# Designing a minibinder against a hydrogenase maturation protease

The target is a hydrogenase maturation protease from Candidatus Hadarchaeia.

Target sequence: MSERKLVVGLGNILLKDEGVGVRCVELLRSRNLNQDVKIVDGATMGFDLLEEMRGFDRVVLVDAVDMGKEPGYIASFGAEELLKVAGGKKFSLHEFNLVDVIQLGKKLGYPMDKVRIVGIQPAEVGWGSRLSKIIEEKLPELAGRVLREISD

Starting binder: SNGKTLEERKEELKEKLEEQIEKFKEYLSEETQEELKEIIDDFLGDEEKDLSEEFLEDMFKAVFNVIFDNITGHPEAFLQLIKNLKNIFVSFL

Every structure and outcome here is computed by a prediction model, so each is a plausible estimate rather than a measurement.

## Helix 3 and the target surface it faces

The starting binder is our incumbent, the design to beat. What happens with F68I/D69L, given that binder F68 rests on target Q103, L104 and K107, while D69 only grazes that lysine?

Result: Predicted affinity is about the same, and the incumbent stays. I68 reaches the same partners and L69 makes no lasting contact, suggesting that a branched hydrophobic side chain can stand in for the ring.

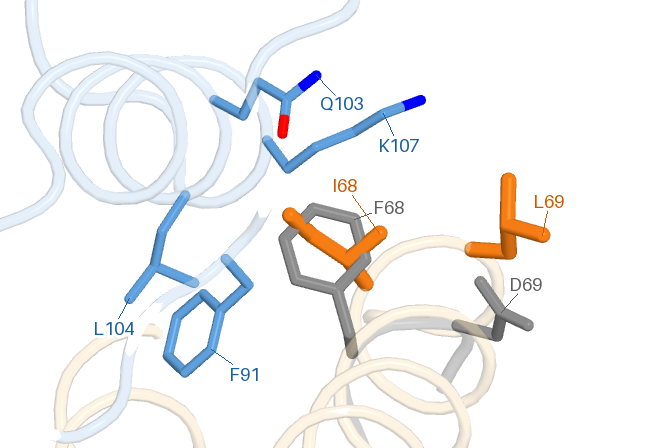
F68I/D69L near target Q103, L104 and K107, with old side chains gray, new ones orange and target residues blue. The close-ups each come from a single predicted structure, whose polar contacts are dashed; the text counts only contacts that most of the models share.

Binder E57 hydrogen-bonds to target S92 and the backbone of target L93, and the binder's own L93 touches target L93 and H94. How does E57L/F68W/L93M fare, changing both and enlarging the ring at 68?

Result: This variant is less likely to bind, by the model. W68 adds target F91 and M93 keeps the old contacts, but L57 cannot make the glutamate's hydrogen bonds, a plausible cost.

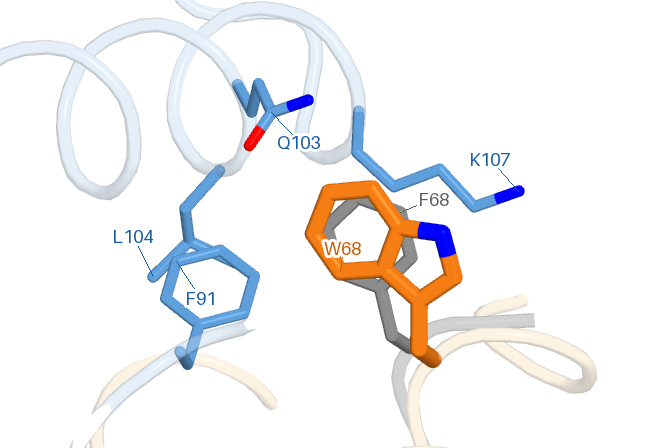
F68W beside target F91, Q103, L104 and K107.

What about E57F/F68Y, which trades that hydrogen-bonding glutamate for a ring and adds a hydroxyl near target Q103?

Result: Predicted affinity is lower. F57 lies against target F91, S92 and L93 without hydrogen bonds, and Y68 loses touch with target Q103. Either mutation could contribute.

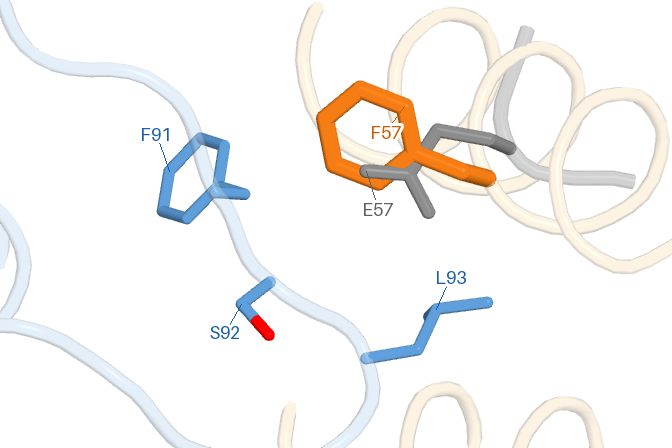
E57F beside target F91, S92 and L93.

Binder F64 touches target F91, and N65 has no regular partner. What follows from E57Q/F64I/N65Y, which also turns the glutamate into an amide?

Result: The model finds binding about as likely, so nothing is carried forward. Q57 hydrogen-bonds to the backbone of target F91 and L93, while binder I64 and Y65 both meet target F91. Bonding to this loop may matter more than the charge at 57.

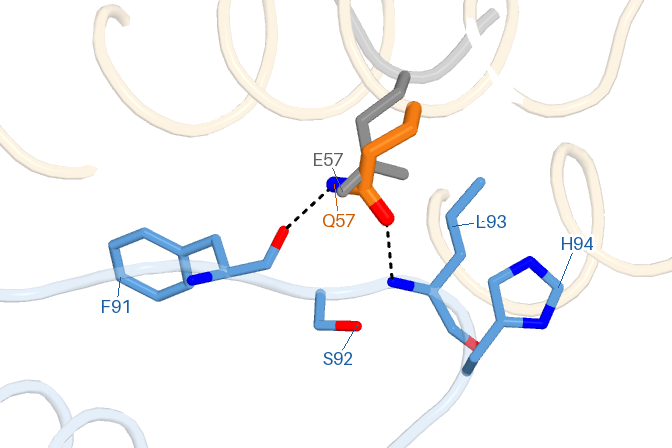
E57Q with target F91, S92, L93 and H94.

## Helices 3 and 4 around target F47 and L93

Binder K83 leans on target F47 and forms a salt bridge with target D48. What do you expect from D69R/K83A, which shortens it and reverses the charge of peripheral D69?

Result: Binding is far less likely, by the model, which cannot place the variant reliably. Losing the salt bridge is a reasonable suspect, though arginine near target K107 could also be unfavorable.

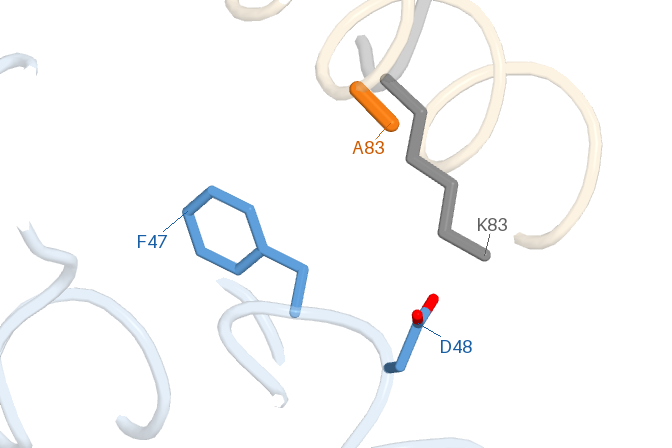
K83A with target F47 and D48.

Binder F60 sits against target F91 and L93, and binder V90 meets the same leucine. How does F60M/V90I compare?

Result: The variant has lower predicted affinity. M60 still reaches target F91, S92 and L93, whereas I90 only brushes the leucine. A flexible methionine may support this loop less well than a ring.

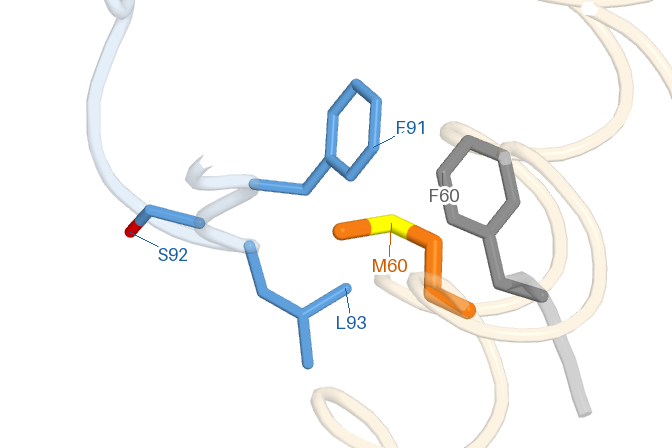
F60M against target F91, S92 and L93.

Binder E76 pairs with target R54, and F78 skims target L108. What happens when they change along with the loop-binding glutamate, in E57K/E76D/F78L?

Result: By the model, it is less likely to bind. D76 keeps the salt bridge and L78 stays marginal. K57 touches target L93 but loses the hydrogen bonds, making it the likeliest cause.

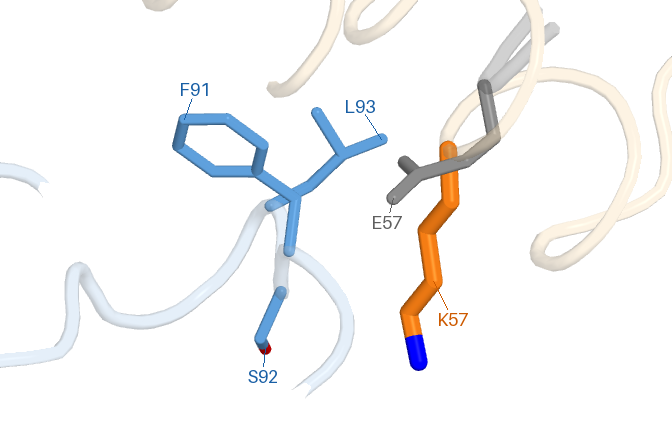
E57K near target F91, S92 and L93.

Binder I82 nestles against target F47 and L104, while L56 grazes target L93. What of L56I/I82P/L93M, which also replaces the leucine beside target H94?

Result: Predicted affinity is far lower, and no dependable complex emerges. Proline lacks the backbone hydrogen a helix needs, so P82 may disrupt helix 4, although it is not tested alone.

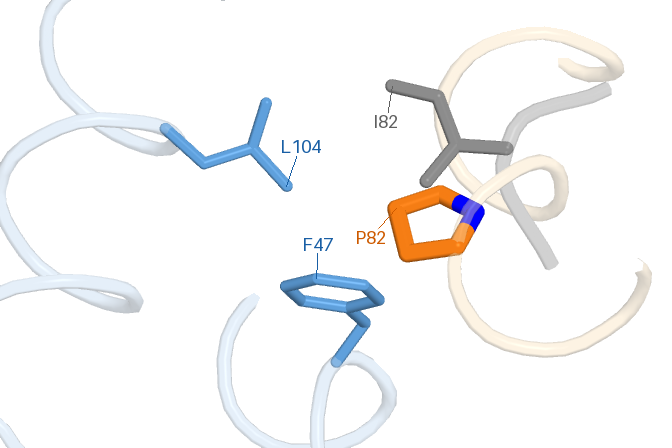
I82P overlaid on the incumbent's pose, near target F47 and L104.

Suppose the residue facing target F47 and L104 becomes aromatic, and the ring on target Q103, L104 and K107 gains a hydroxyl. Where does F68Y/I82F land?

Result: It is more likely to bind, by the model, and becomes the incumbent. Y68 hydrogen-bonds to the backbone of target Q103, and F82 presents a larger hydrophobic surface to target F47 and L104. F68Y appeared earlier in a losing variant without that bond, so its value may depend on its companions. Neither mutation can take sole credit.

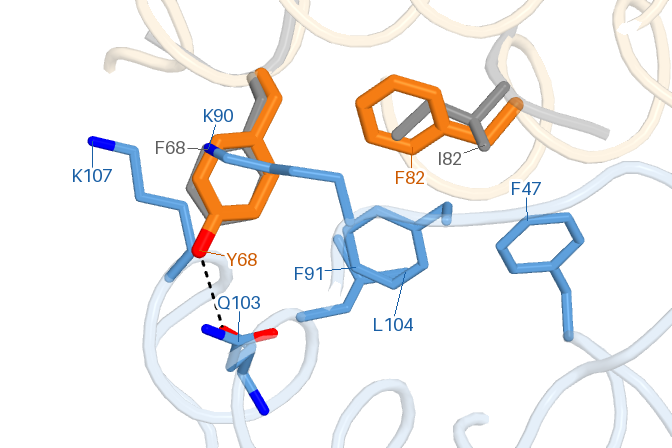
F68Y/I82F among target F47, F91, Q103, L104 and K107.

## The target loop around F91 and the neighboring helix

In this incumbent, binder F60 touches target S92 and L93, K61 just reaches target F91, and A77 has no steady partner. What does F60Y/K61R/A77K do?

Result: Predicted affinity is higher, and these mutations all join the incumbent. Y60 rests on target F91 and L93, while R61 lies against target F91 and forms a salt bridge with target D100. Arginine's flat, charged tip suits a site offering both a ring and an acid. K77 makes no lasting contact, so the gain probably comes from 60, 61 or both.

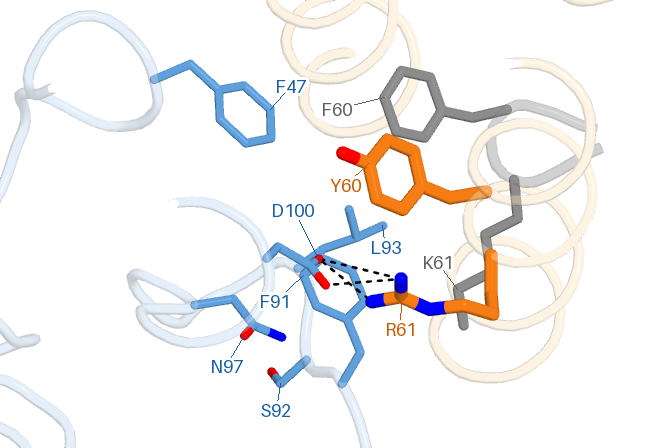
F60Y/K61R with target F91, S92, L93 and D100.

Binder D69 and T72 have no stable target contacts, and V90 now only skims target L93. How does D69E/T72N/V90I fare?

Result: Predicted affinity is essentially unchanged, and the incumbent remains. The new side chains are just as peripheral. This tolerance of V90I hints that F60M was the costly part of their earlier pairing.

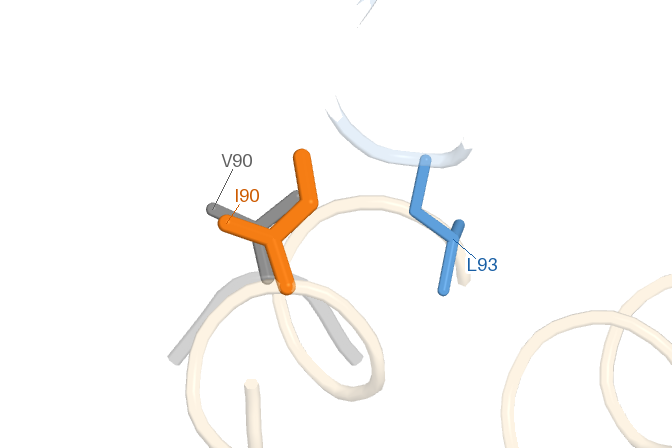
V90I beside target L93.

Binder E57 bonds to the backbone of target L93, R61 pairs with target D100, and Y68 bonds to the backbone of target Q103. What is your guess for E57V/R61F/Y68K?

Result: The variant is far less likely to bind, by the model, and its position on the target is uncertain. Valine and phenylalanine cannot supply the old polar interactions, and K68 would bring positive charge near target K107. These costs may add up.

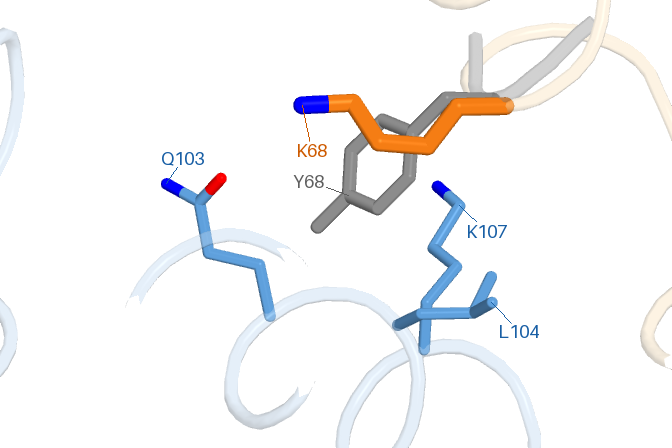
Y68K overlaid on the incumbent's pose, by target Q103, L104 and K107.

Binder E57, K86 and L93 all touch target L93. What happens with E57K/K86Y/L93I?

Result: The model gives a lower affinity. K57 loses the backbone hydrogen bond, Y86 shifts to target F47, F96 and N97, and I93 disengages. Binder F89 also leaves target L93, suggesting a looser enclosure around that leucine.

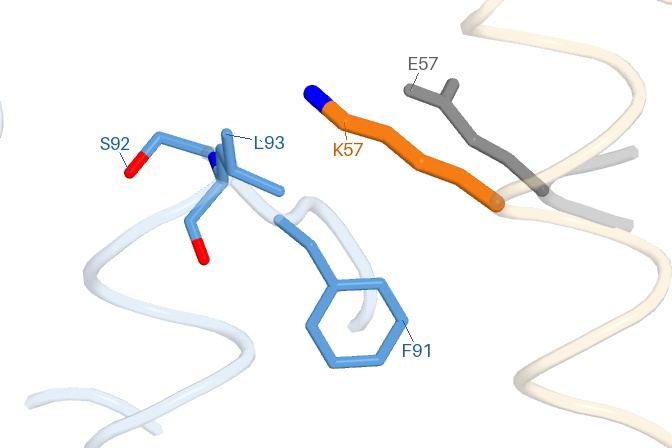
E57K alongside target F91, S92 and L93.

And E57H/R61K/F89M, where binder E57 and F89 contact target L93, and R61 spans target F91 and D100?

Result: Predicted affinity is much lower. H57 bonds to the backbone of target F91 instead of L93, K61 finds no steady partner, and M89 scarcely reaches the leucine. Binder E53 also loses its hydrogen bond to target H94. The causes cannot be separated, but positive charge alone does not preserve arginine's contacts here.

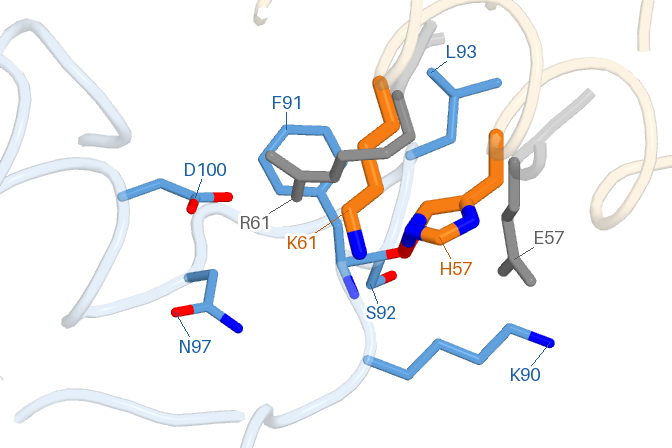
E57H/R61K near target K90, F91, S92, L93 and D100.

Binder L56 brushes target L93, Y60 lies on target F91 and L93, and P75 meets target L108. How does L56A/Y60H/P75V turn out?

Result: Binding becomes far less likely, by the model, with no trustworthy arrangement to inspect. The smaller, more polar histidine may suit the hydrophobic loop residues poorly, or the other mutations may unsettle the binder's fold.

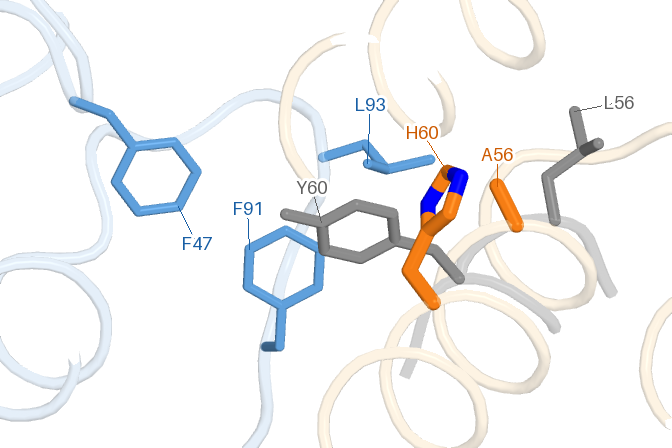
Y60H and L56A overlaid on the incumbent's pose, with target F47, F91 and L93.

## Helix 4, from target L93 to L108

Binder K86 lies along target L93, while D50 sits in a loop without a target partner. What does D50G/K86R change?

Result: The variant is about as likely to bind, by the model, and is not kept. R86 hydrogen-bonds to the backbone of target L93 and E95 and touches target F96, while binder L79 loses target E51. The contacts do not clearly explain why the added bonds bring no gain.

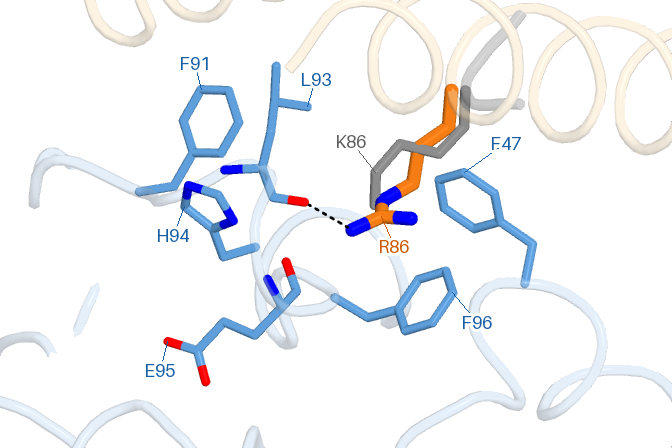
K86R with target L93, H94, E95 and F96.

What about D41E/Y60F/K86Q, which alters noncontacting D41, removes the hydroxyl from the ring on target F91 and L93, and neutralizes the lysine beside that leucine?

Result: Its predicted affinity is far lower. F60 and Q86 both now touch target F47, while binder R61 loses target F91 and binder F64 loses target D100. The hydroxyl may help position helix 3, or the charge at 86 may matter, but neither effect is isolated.

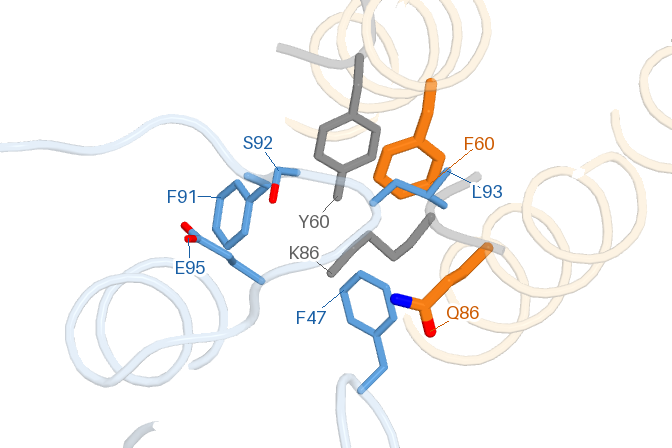
Y60F/K86Q among target F47, F91, S92 and L93.

Binder L79, F82 and K83 all meet target F47. They also reach, respectively, target E51 and L108, target L104, and target D48. What comes of L79A/F82Y/K83G?

Result: The model makes this variant far less likely to bind and settles on no convincing complex. Plausibly, alanine and glycine strip away packing and a salt bridge, glycine weakens the helix, and tyrosine brings a hydroxyl into a hydrophobic patch.

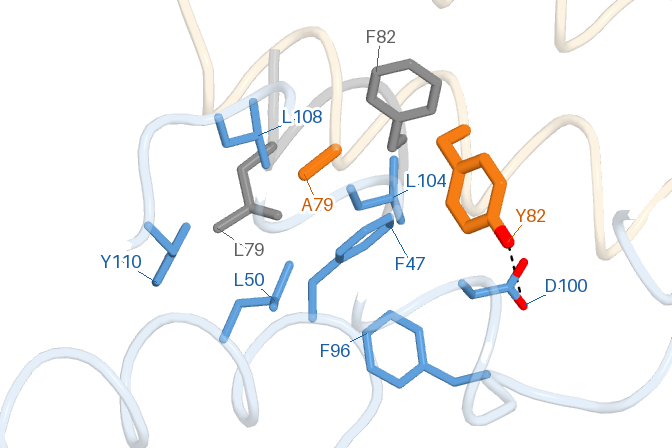
L79A/F82Y overlaid on the incumbent's pose, near target F47, L50, L104 and L108.

## The whole interface

The best design overall carries F60Y/K61R/F68Y/A77K/I82F. Its predicted affinity is far higher than the starting binder's, and its interface is modelled with confidence.

Final binder: SNGKTLEERKEELKEKLEEQIEKFKEYLSEETQEELKEIIDDFLGDEEKDLSEEFLEDMYRAVFNVIYDNITGHPEKFLQLFKNLKNIFVSFL

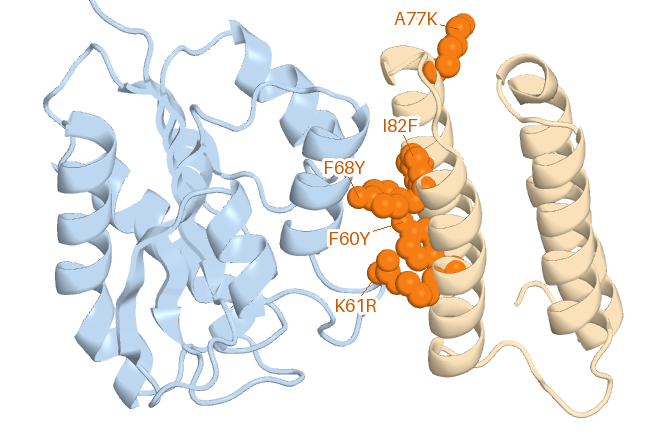
The final complex, with the target pale blue, the binder pale orange and side chains that differ from the start as orange spheres.

So what does this target want from a binder? Along the target loop from F91 to H94, the predictions favor glutamate or glutamine at binder position 57, able to hydrogen-bond to the backbone of target L93. They favor tyrosine at 60 together with arginine at 61, which links target F91 and D100. Lysine or arginine suits 86, and binder F89 and L93 add hydrophobic cover around the target's leucine.

On the patch formed by target F47, L104 and L108, the predictions favor substantial hydrophobic side chains, with leucine at binder position 79 and phenylalanine at 82. Polar interactions border them: binder Y68 bonds to the backbone of target Q103, and binder K83 pairs with target D48.

The predictions disfavor hydrophobic or basic residues at 57, methionine or histidine at 60, proline or glycine in the middle of helix 4, and trimming the side chains around target F47. Because every variant combines mutations, these preferences are inferences, best supported at position 57, where the pattern recurs.